# Substitutions in a helical minibinder against Mortierellaceae tropomyosin

Target sequence: MEAFKKKLETTRAEADAALTRAETAERDLAAVKAEVAAKEEAALELQDKITRLEGELEVAENGDSDSKAKVRELELKAEELERRARALEQDNNALEAKVSEMEEKHIKVQEDLRGIMDMDV

Starting binder sequence: NPILEALLAKPADEYTIEELILLNFLLGRYIAELRAAIYRNKIKLVETLDQPSDAREKAIEEANGGPFTPEQRAAHAAVRAARREAILQ

Structure prediction before any mutation:
């Protein structure tokens, strides 16, 4: 009778400890997810602040019509350069994907080589 | 590199020891080349985006008949710095 009750208490204590570890892990994951979300929100707020500051600069830098025409000409040239910049970004995204693919293959090849050399000894 | 392409076309479980040694070397070199190309493109991207900002600032200064105030200059610098940092990450 006492041995059975002791086993039940031990099994329950083990289950409670496992549950506590699981709850701690879930809390830790939630905290990391919240931190990531907060950093993403802070980045968006900074981008919005940059956009607002750019708008305020344009208003404060208002000039006569000839000056605005020259600024408009340079803005059109800037749009052309920004299109070229987006093409470079797309190229880099593709290159980064290729690097990741090749690095996975490279690591596997190195693991295979290490395994073969260990077997021969 | 046609040798690398031929090796990558083979099933992963059919490599000889000699092919694995060669593949290890060629993959290492190829990855280094790709990373160098990425970095050069990032530098080119920063240069491409900074160029119109500078020209626009000069045009606005001419239109206003004088140099930017310290606050205007700091705001322009902050925008360029944030963009550069985002690109070079």
């Amino acid at each position: 009778m006492e041995a059975f009750k002791k086993k039940l208490e031990t099994t329950r204590a083990e289950a409670d400890a496992a549950l506590t570890r699981a709850e701690t892990a879930e809390r830790d994951l939630a905290a990391v997810k919240a931190e990531v979300a907060a950093k993403e929100e802070a980045a968006l707020e900074l981008q919005d602040k940059i956009t607002r500051l750019e708008g305020e600069l344009e208003v404060a830098e208002n000039g006569d019509s000839d000056s605005k025409a020259k600024v408009r000409e340079l803005e059109l040239k800037a749009e052309e350069l920004e299109r070229r910049a987006r093409a470079l970004e797309q190229d880099n995204n593709a290159l980064e994907a290729k690097v990741s693919e090749m690095e996975e293959k490279h690591i596997k090849v190195q693991e295979d080589l290490r395994g073969i050399m260990d077997m021969d000894v | 590199n046609p040798i690398l392409e031929a090796l990558l076309a083979k099933p992963a479980d059919e490599y000889t020891i000699e092919e694995l040694i060669l593949l290890n070397f060629l993959l290492g070199r190829y990855i280094a080349e790709l990373r160098a190309a990425i970095y050069r493109n990032k530098i080119k991207l920063v240069e491409t985006l900074d160029q119109p900002s500078d020209a626009r600032e000069k045009a606005i200064e001419e239109a206003n008949g004088g140099p930017f105030t310290p606050e205007q200059r700091a705001a322009h610098a902050a925008v360029r710095a944030a963009r550069r940092e985002a690109i070079l990450q």

The target is tropomyosin from Mortierellaceae, possibly a single domain of it. The site is a long helical stretch, mainly from target S67 to I116, where exposed hydrophobic side chains lie among charged and polar ones. The 89-residue binder engages it chiefly through helix 2.

All structures and binding effects here are computed rather than measured, and may be mistaken. Each design is made from, and compared with, the incumbent: the best design up to that point.

## 1. L8F and L34V

Following L8F and L34V, the binder is predicted to bind far less tightly. In the incumbent, binder L8 on helix 1 rests against target M102, and binder L34 against target K98 and V99. The variant cannot be placed reliably. Valine may be too short, or phenylalanine too bulky, but the two effects are not separated.

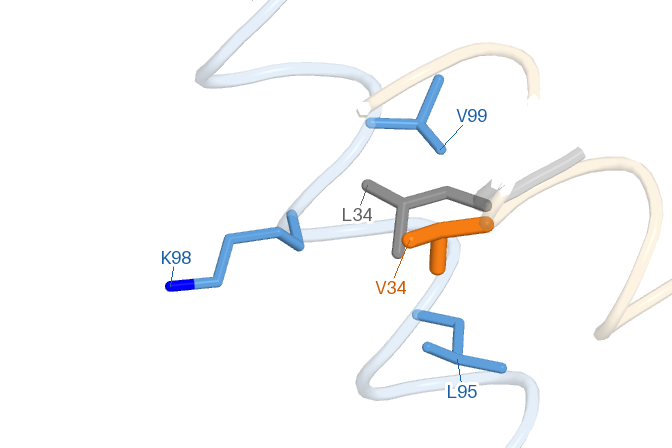
L34V laid onto the incumbent's pose, with the old side chain gray, the new one orange, and target L95, K98 and V99 blue. Dashes in these pictures mark polar contacts in a single prediction; only those that persist from model to model count as bonds in the text.

## 2. I31Q, R35E and V79N

In the I31Q, R35E and V79N variant, predicted recognition of the target is far poorer. Binder I31 originally nestles among target M102, E103 and H106, binder R35 forms a salt bridge with target E103, and binder V79 meets target I50. No dependable pose emerges. Two hydrophobic contacts turn polar and an acid is placed near an acid, any of which could contribute.

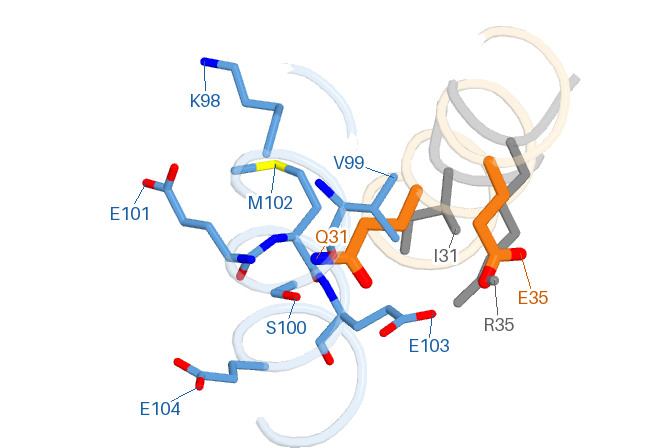
I31Q and R35E laid onto the incumbent's pose, beside target K98 through E104.

## 3. L23F, R35A and N64D

For L23F, R35A and N64D, the computed call is no appreciable difference. The pose shifts, but binder F23 meets target V109 as the leucine does. Binder A35 gives up arginine's contacts with target V99 and E103, and binder D64 loses a marginal one with target E61. The salt bridge thus seems dispensable, unless another substitution compensates. The starting design remains the incumbent.

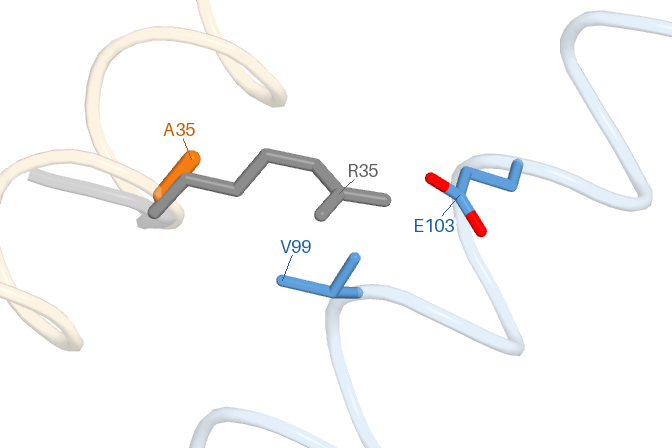
R35A beside target V99 and E103.

## 4. L20R, L34K and K42H

With L20R, L34K and K42H, affinity is expected to decrease sharply. Binder L20 originally covers target V109, D112 and L113, while binder K42 only grazes target N92. The variant has no trustworthy pose. A plausible cause is the exchange of two interface leucines for positive charges, with binder K34 facing the like-charged target K98.

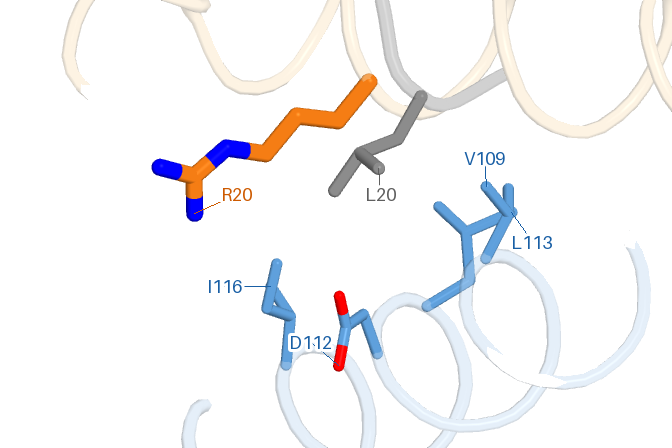
L20R laid onto the incumbent's pose, beside target V109, D112, L113 and I116.

## 5. I31Q and V79Y

As a result of I31Q and V79Y, predicted affinity falls steeply, and the binder's placement becomes uncertain. Glutamine puts a polar amide where isoleucine meets target M102 and H106, and tyrosine adds bulk where valine meets target I50. Both designs containing I31Q fare badly, which suggests that binder position 31 needs a hydrophobic residue, although both also alter position 79.

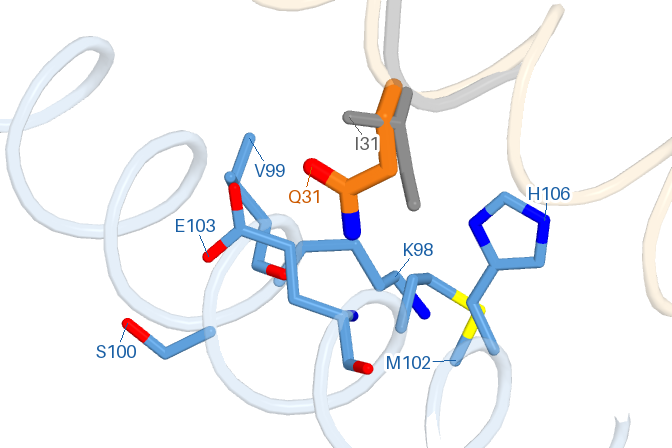
I31Q laid onto the incumbent's pose, near target V99, M102, E103 and H106.

## 6. A12G, E18D and R56K

Following A12G, E18D and R56K, the binder is modelled to bind less tightly. Binder positions 12 and 18 make no lasting target contact before or after, and K56 loses only arginine's faint contacts with target E58, L74 and E75. The contacts explain little. A looser loop with glycine, or a less stable helix with aspartate, might contribute.

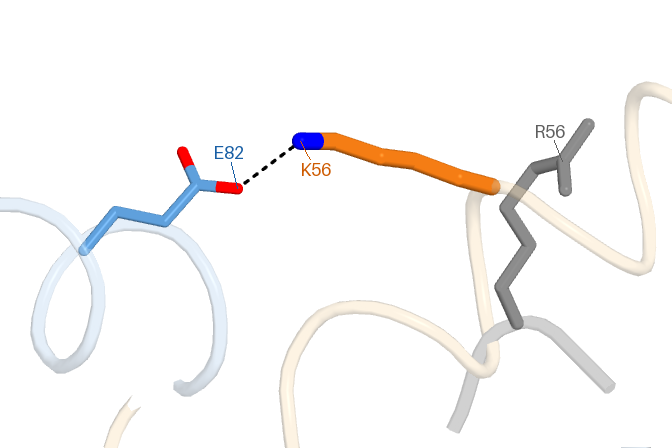
R56K near target E82, with the incumbent laid onto the new pose.

## 7. L27A and R35L

In the L27A and R35L variant, computed recognition is poorer. Binder L27 spans target M102, K105 and H106, whereas alanine reaches only H106. Binder L35 keeps target V99 and meets target L29, but cannot form the salt bridge to E103. Since design 3 tolerates losing that bridge, the shortened side chain at position 27 is the likelier cause.

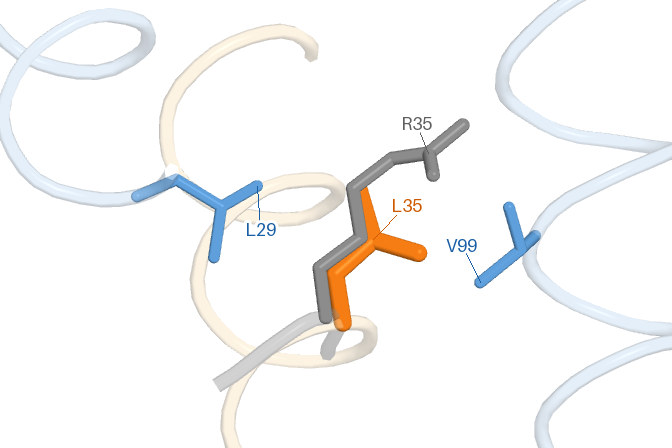
R35L beside target L29 and V99, with the incumbent laid onto the new pose.

## 8. L23F and L45M

For L23F and L45M, the predicted call is better. Binder F23 stays on target V109, while binder M45 trades target A85 for L88 and retains E89. The pose shifts, bringing binder N41 against target L88 too. Fuller coverage of that exposed leucine may help, as may the broad aromatic ring, but neither substitution is tested alone. This design becomes the incumbent.

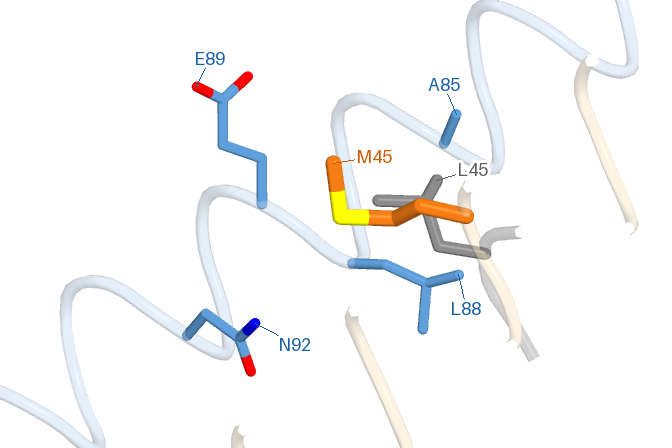
L45M beside target A85, L88, E89 and N92.

## 9. A37F and R56K

With A37F and R56K, affinity is expected to stay about where it is. Binder F37 settles against target L95, which alanine only brushes. Binder K56 loses the salt bridges that arginine makes with target E61 and E75 in the incumbent. Gain and loss may cancel, or both may be small. Neither substitution is carried forward.

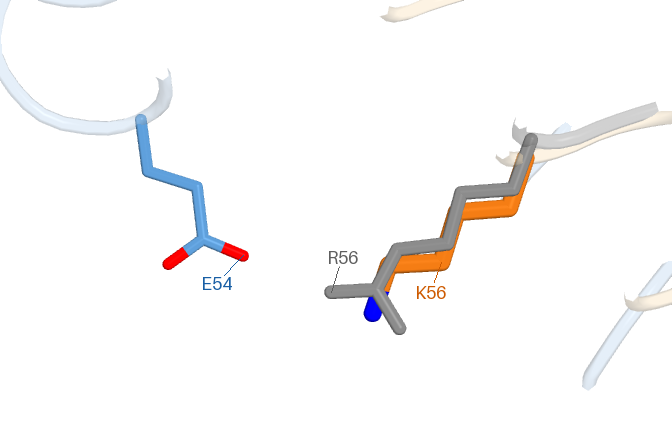
R56K near target E54, with the incumbent laid onto the new pose.

## 10. L8W and N64F

As a result of L8W and N64F, computed affinity decreases greatly. Binder W8 keeps leucine's contacts with target M102 and K105 and adds E101, while binder position 64 remains out of steady contact. The pose shifts, and binder F23 gains target K105. These added contacts do not explain the decline, though the large indole may disturb how helix 1 sits.

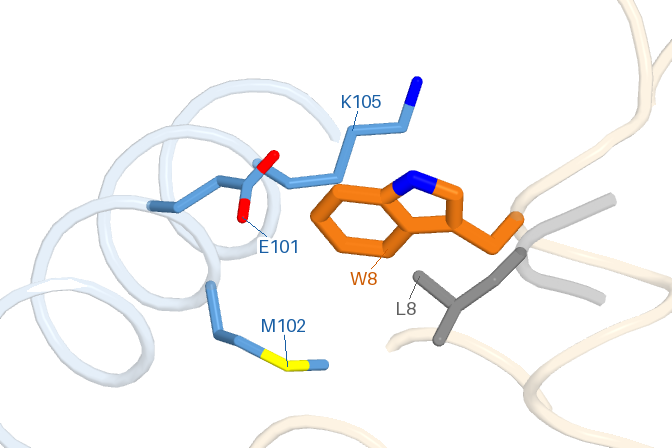
L8W beside target E101, M102 and K105.

## 11. I17L and I38L

Following I17L and I38L, the binder is predicted to hold the target much less tightly. Binder L17 still meets target I116. Binder L38 still lies against target N92, L95 and E96, but the backbone hydrogen bond with N92 disappears. In the shifted pose, binder Y30 gains target K98, while binder L20 loses target V109 and binder N41 loses its packing against target L88 and N92. Merely moving a side-chain branch point appears able to unsettle distant contacts.

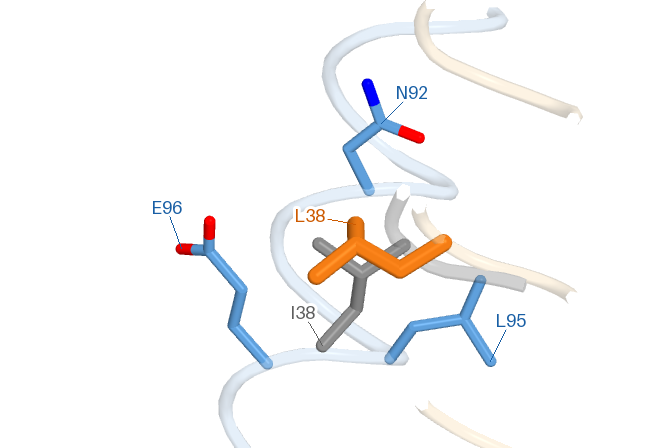
I38L beside target N92, L95 and E96, with the incumbent laid onto the new pose.

## 12. N41H and A63Y

In the N41H and A63Y variant, modelled recognition is much poorer. Binder H41 preserves asparagine's contacts with target L88 and N92, including the hydrogen bond to N92. Binder Y63 leans on target S67, which alanine scarcely reaches. The contacts offer no clear cause, but the pose moves, perhaps to accommodate the larger side chains.

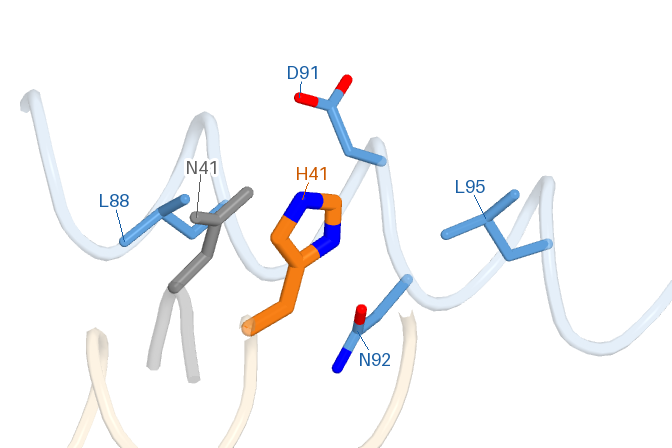
N41H beside target L88, D91, N92 and L95, with the incumbent laid onto the new pose.

## 13. A37E, K42L and E62A

For A37E, K42L and E62A, the computed call is far worse. Binder E37 brings a charge against hydrophobic target L95, and binder L42, like lysine, only skims target N92. Binder A62 forfeits the salt bridge to target K70. The pose shifts, and binder K44 leaves target L88. Either the poorly matched charge or the lost bridge could be responsible.

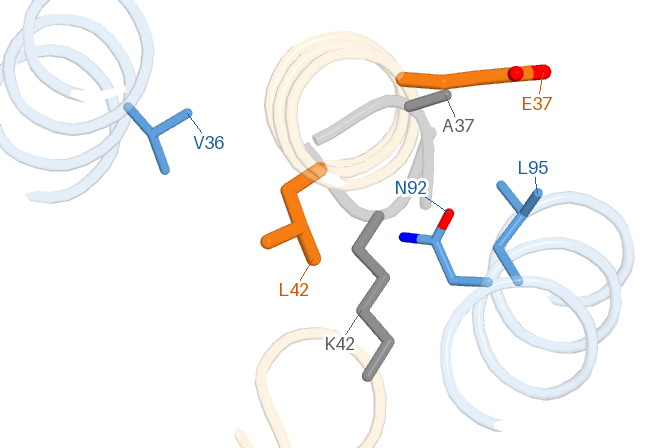
A37E and K42L near target V36, N92 and L95, with the incumbent laid onto the new pose.

## 14. P52I

With P52I, affinity is expected to increase. The binder's proline contacts target A78 and L81, whereas isoleucine contacts L81 and E82. Binder T48 and K58 gain target A85 and L74, respectively, and binder E62 gains a hydrogen bond to target S67. In exchange, binder L49 leaves target E82 and A85, and binder I38 loses its packing against target N92.

Proline interrupts helical hydrogen bonding, so replacing it probably lets helix 2 follow the target more evenly while offering a larger hydrophobic side chain. This design becomes the incumbent.

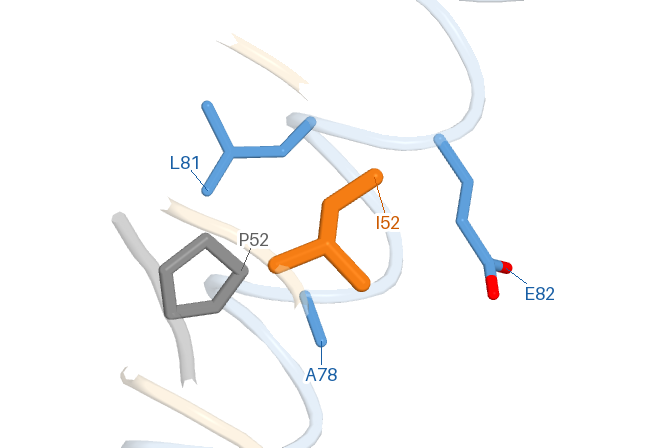
P52I beside target A78, L81 and E82.

## 15. L20Y and N24L

As a result of L20Y and N24L, predicted affinity drops sharply. Binder Y20 keeps target V109 and reaches D112 and I116. Binder L24 meets target A18, H106 and V109 and retains the backbone hydrogen bond with H106, but loses the side-chain one. Both positions abandon target L113. Uncovering that leucine and removing a polar pairing probably outweigh the new contacts.

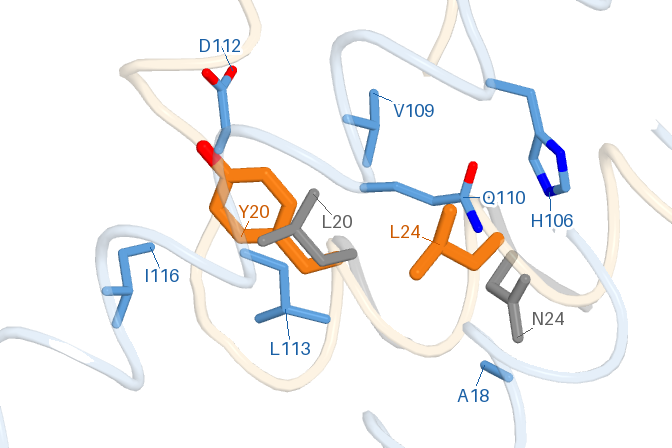
L20Y and N24L near target H106, V109, D112, L113 and I116, with the incumbent laid onto the new pose.

## 16. N41S, K42Y and A59F

Following N41S, K42Y and A59F, the binder is expected to bind far more weakly, and no reliable pose is found. Serine may be too short to reproduce the hydrogen bond from binder N41 to target N92. Aromatic rings may also crowd the places where binder K42 approaches target N92 and binder A59 rests on target L74.

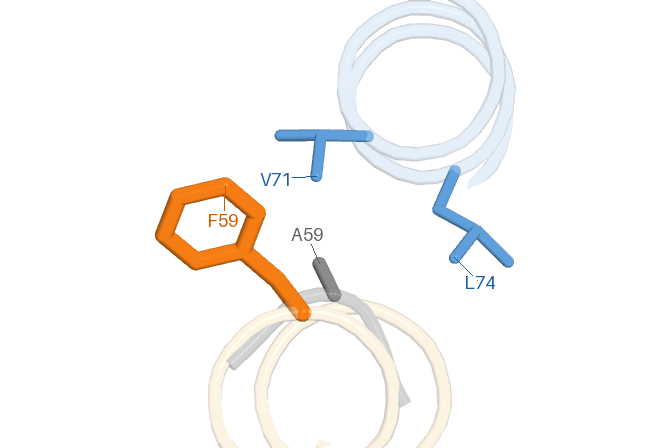
A59F laid onto the incumbent's pose, beside target V71 and L74.

## 17. I17V, K44E and M45L

In the I17V, K44E and M45L variant, predicted recognition is better. Binder V17 keeps target I116. Binder L45, the original residue, returns from target L88 to A85 and retains E89. Binder E44 still lies against target L88 and adds a salt bridge to target R84. Turning a like charge into an opposite one is an attractive explanation, although it is not isolated. All three substitutions are carried forward.

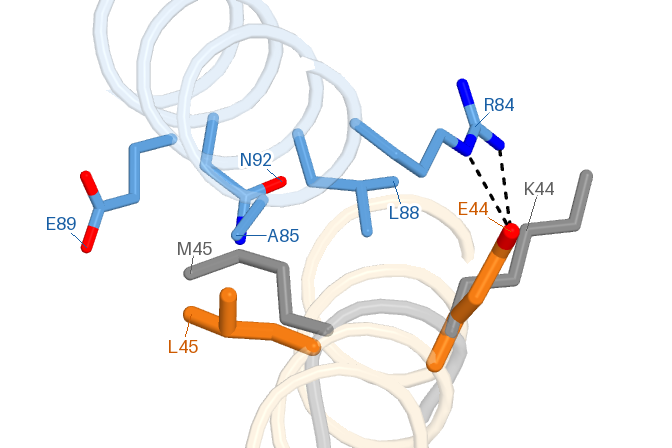
K44E and M45L beside target R84, A85, L88, E89 and N92.

## 18. N41L

For N41L, the predicted call is far worse. Binder N41 touches target L88 and hydrogen-bonds to target N92, whereas leucine makes no persistent contact. As the pose shifts, binder R35 leaves target V99 and binder I38 loses its backbone hydrogen bond with target N92. Leucine is similar in size, so the amide probably helps fix the binder's position along the helix. The histidine and serine designs, though confounded by other substitutions, suggest that polarity alone is insufficient.

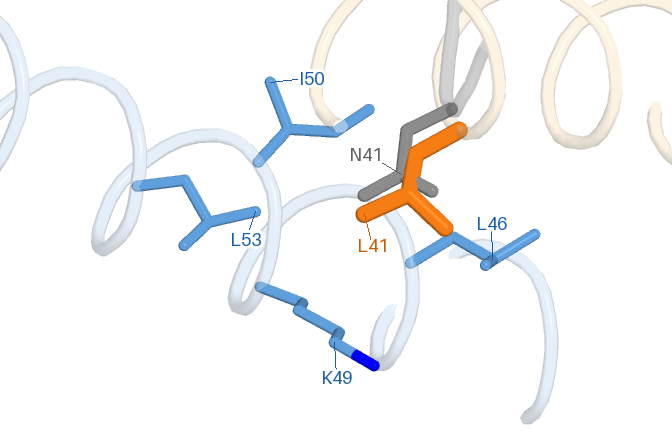
N41L near target L46, K49, I50 and L53, with the incumbent laid onto the new pose.

## The best design

Design 17 is the best overall. It differs from the start by I17V, L23F, K44E and P52I, is predicted to bind far better, and has a confidently modelled interface.

Final binder sequence: NPILEALLAKPADEYTVEELILFNFLLGRYIAELRAAIYRNKIELVETLDQISDAREKAIEEANGGPFTPEQRAAHAAVRAARREAILQ

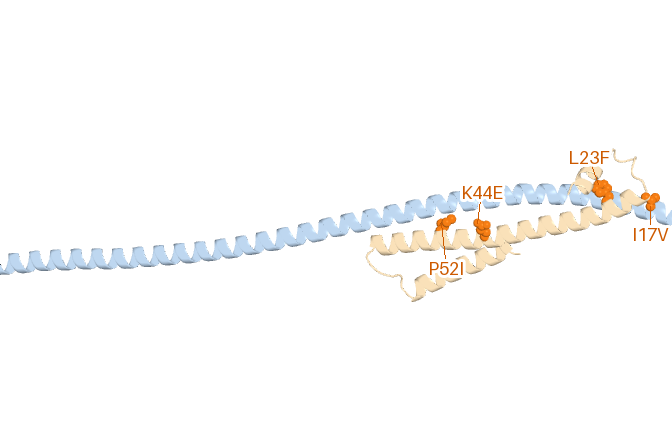
The final complex, with the target pale blue, the binder pale orange and the side chains that differ from the start as orange spheres.

## What this target wants from a binder

The predictions favor a long, proline-free helix with a largely aliphatic face. Binder L20, L27, I31, L34, I38, L45 and I52 follow the target from L113 back to L81, supported by binder L8 from helix 1. Isoleucine in place of proline at position 52 is the only gain traced to a single substitution. Valine at binder position 17, phenylalanine at 23 and either leucine or methionine at 45 all appear in improved designs.

They also favor specific polar partners. The firmest case is binder asparagine at 41, opposite target N92. Evidence from combined substitutions supports binder N24 opposite target H106, binder E44 opposite target R84, and binder E62 near target S67 and K70. The salt bridges of binder R35 and R56 seem less important.

The predictions argue against replacing binder N41 and, more tentatively, against shortening, rebranching or adding polarity to the central hydrophobic residues. Designs with aromatic residues at binder positions 8, 20, 59 or 63 also fare poorly, though always alongside other changes. An added contact does not by itself signal tighter predicted binding, since the whole helix has to stay aligned with the target.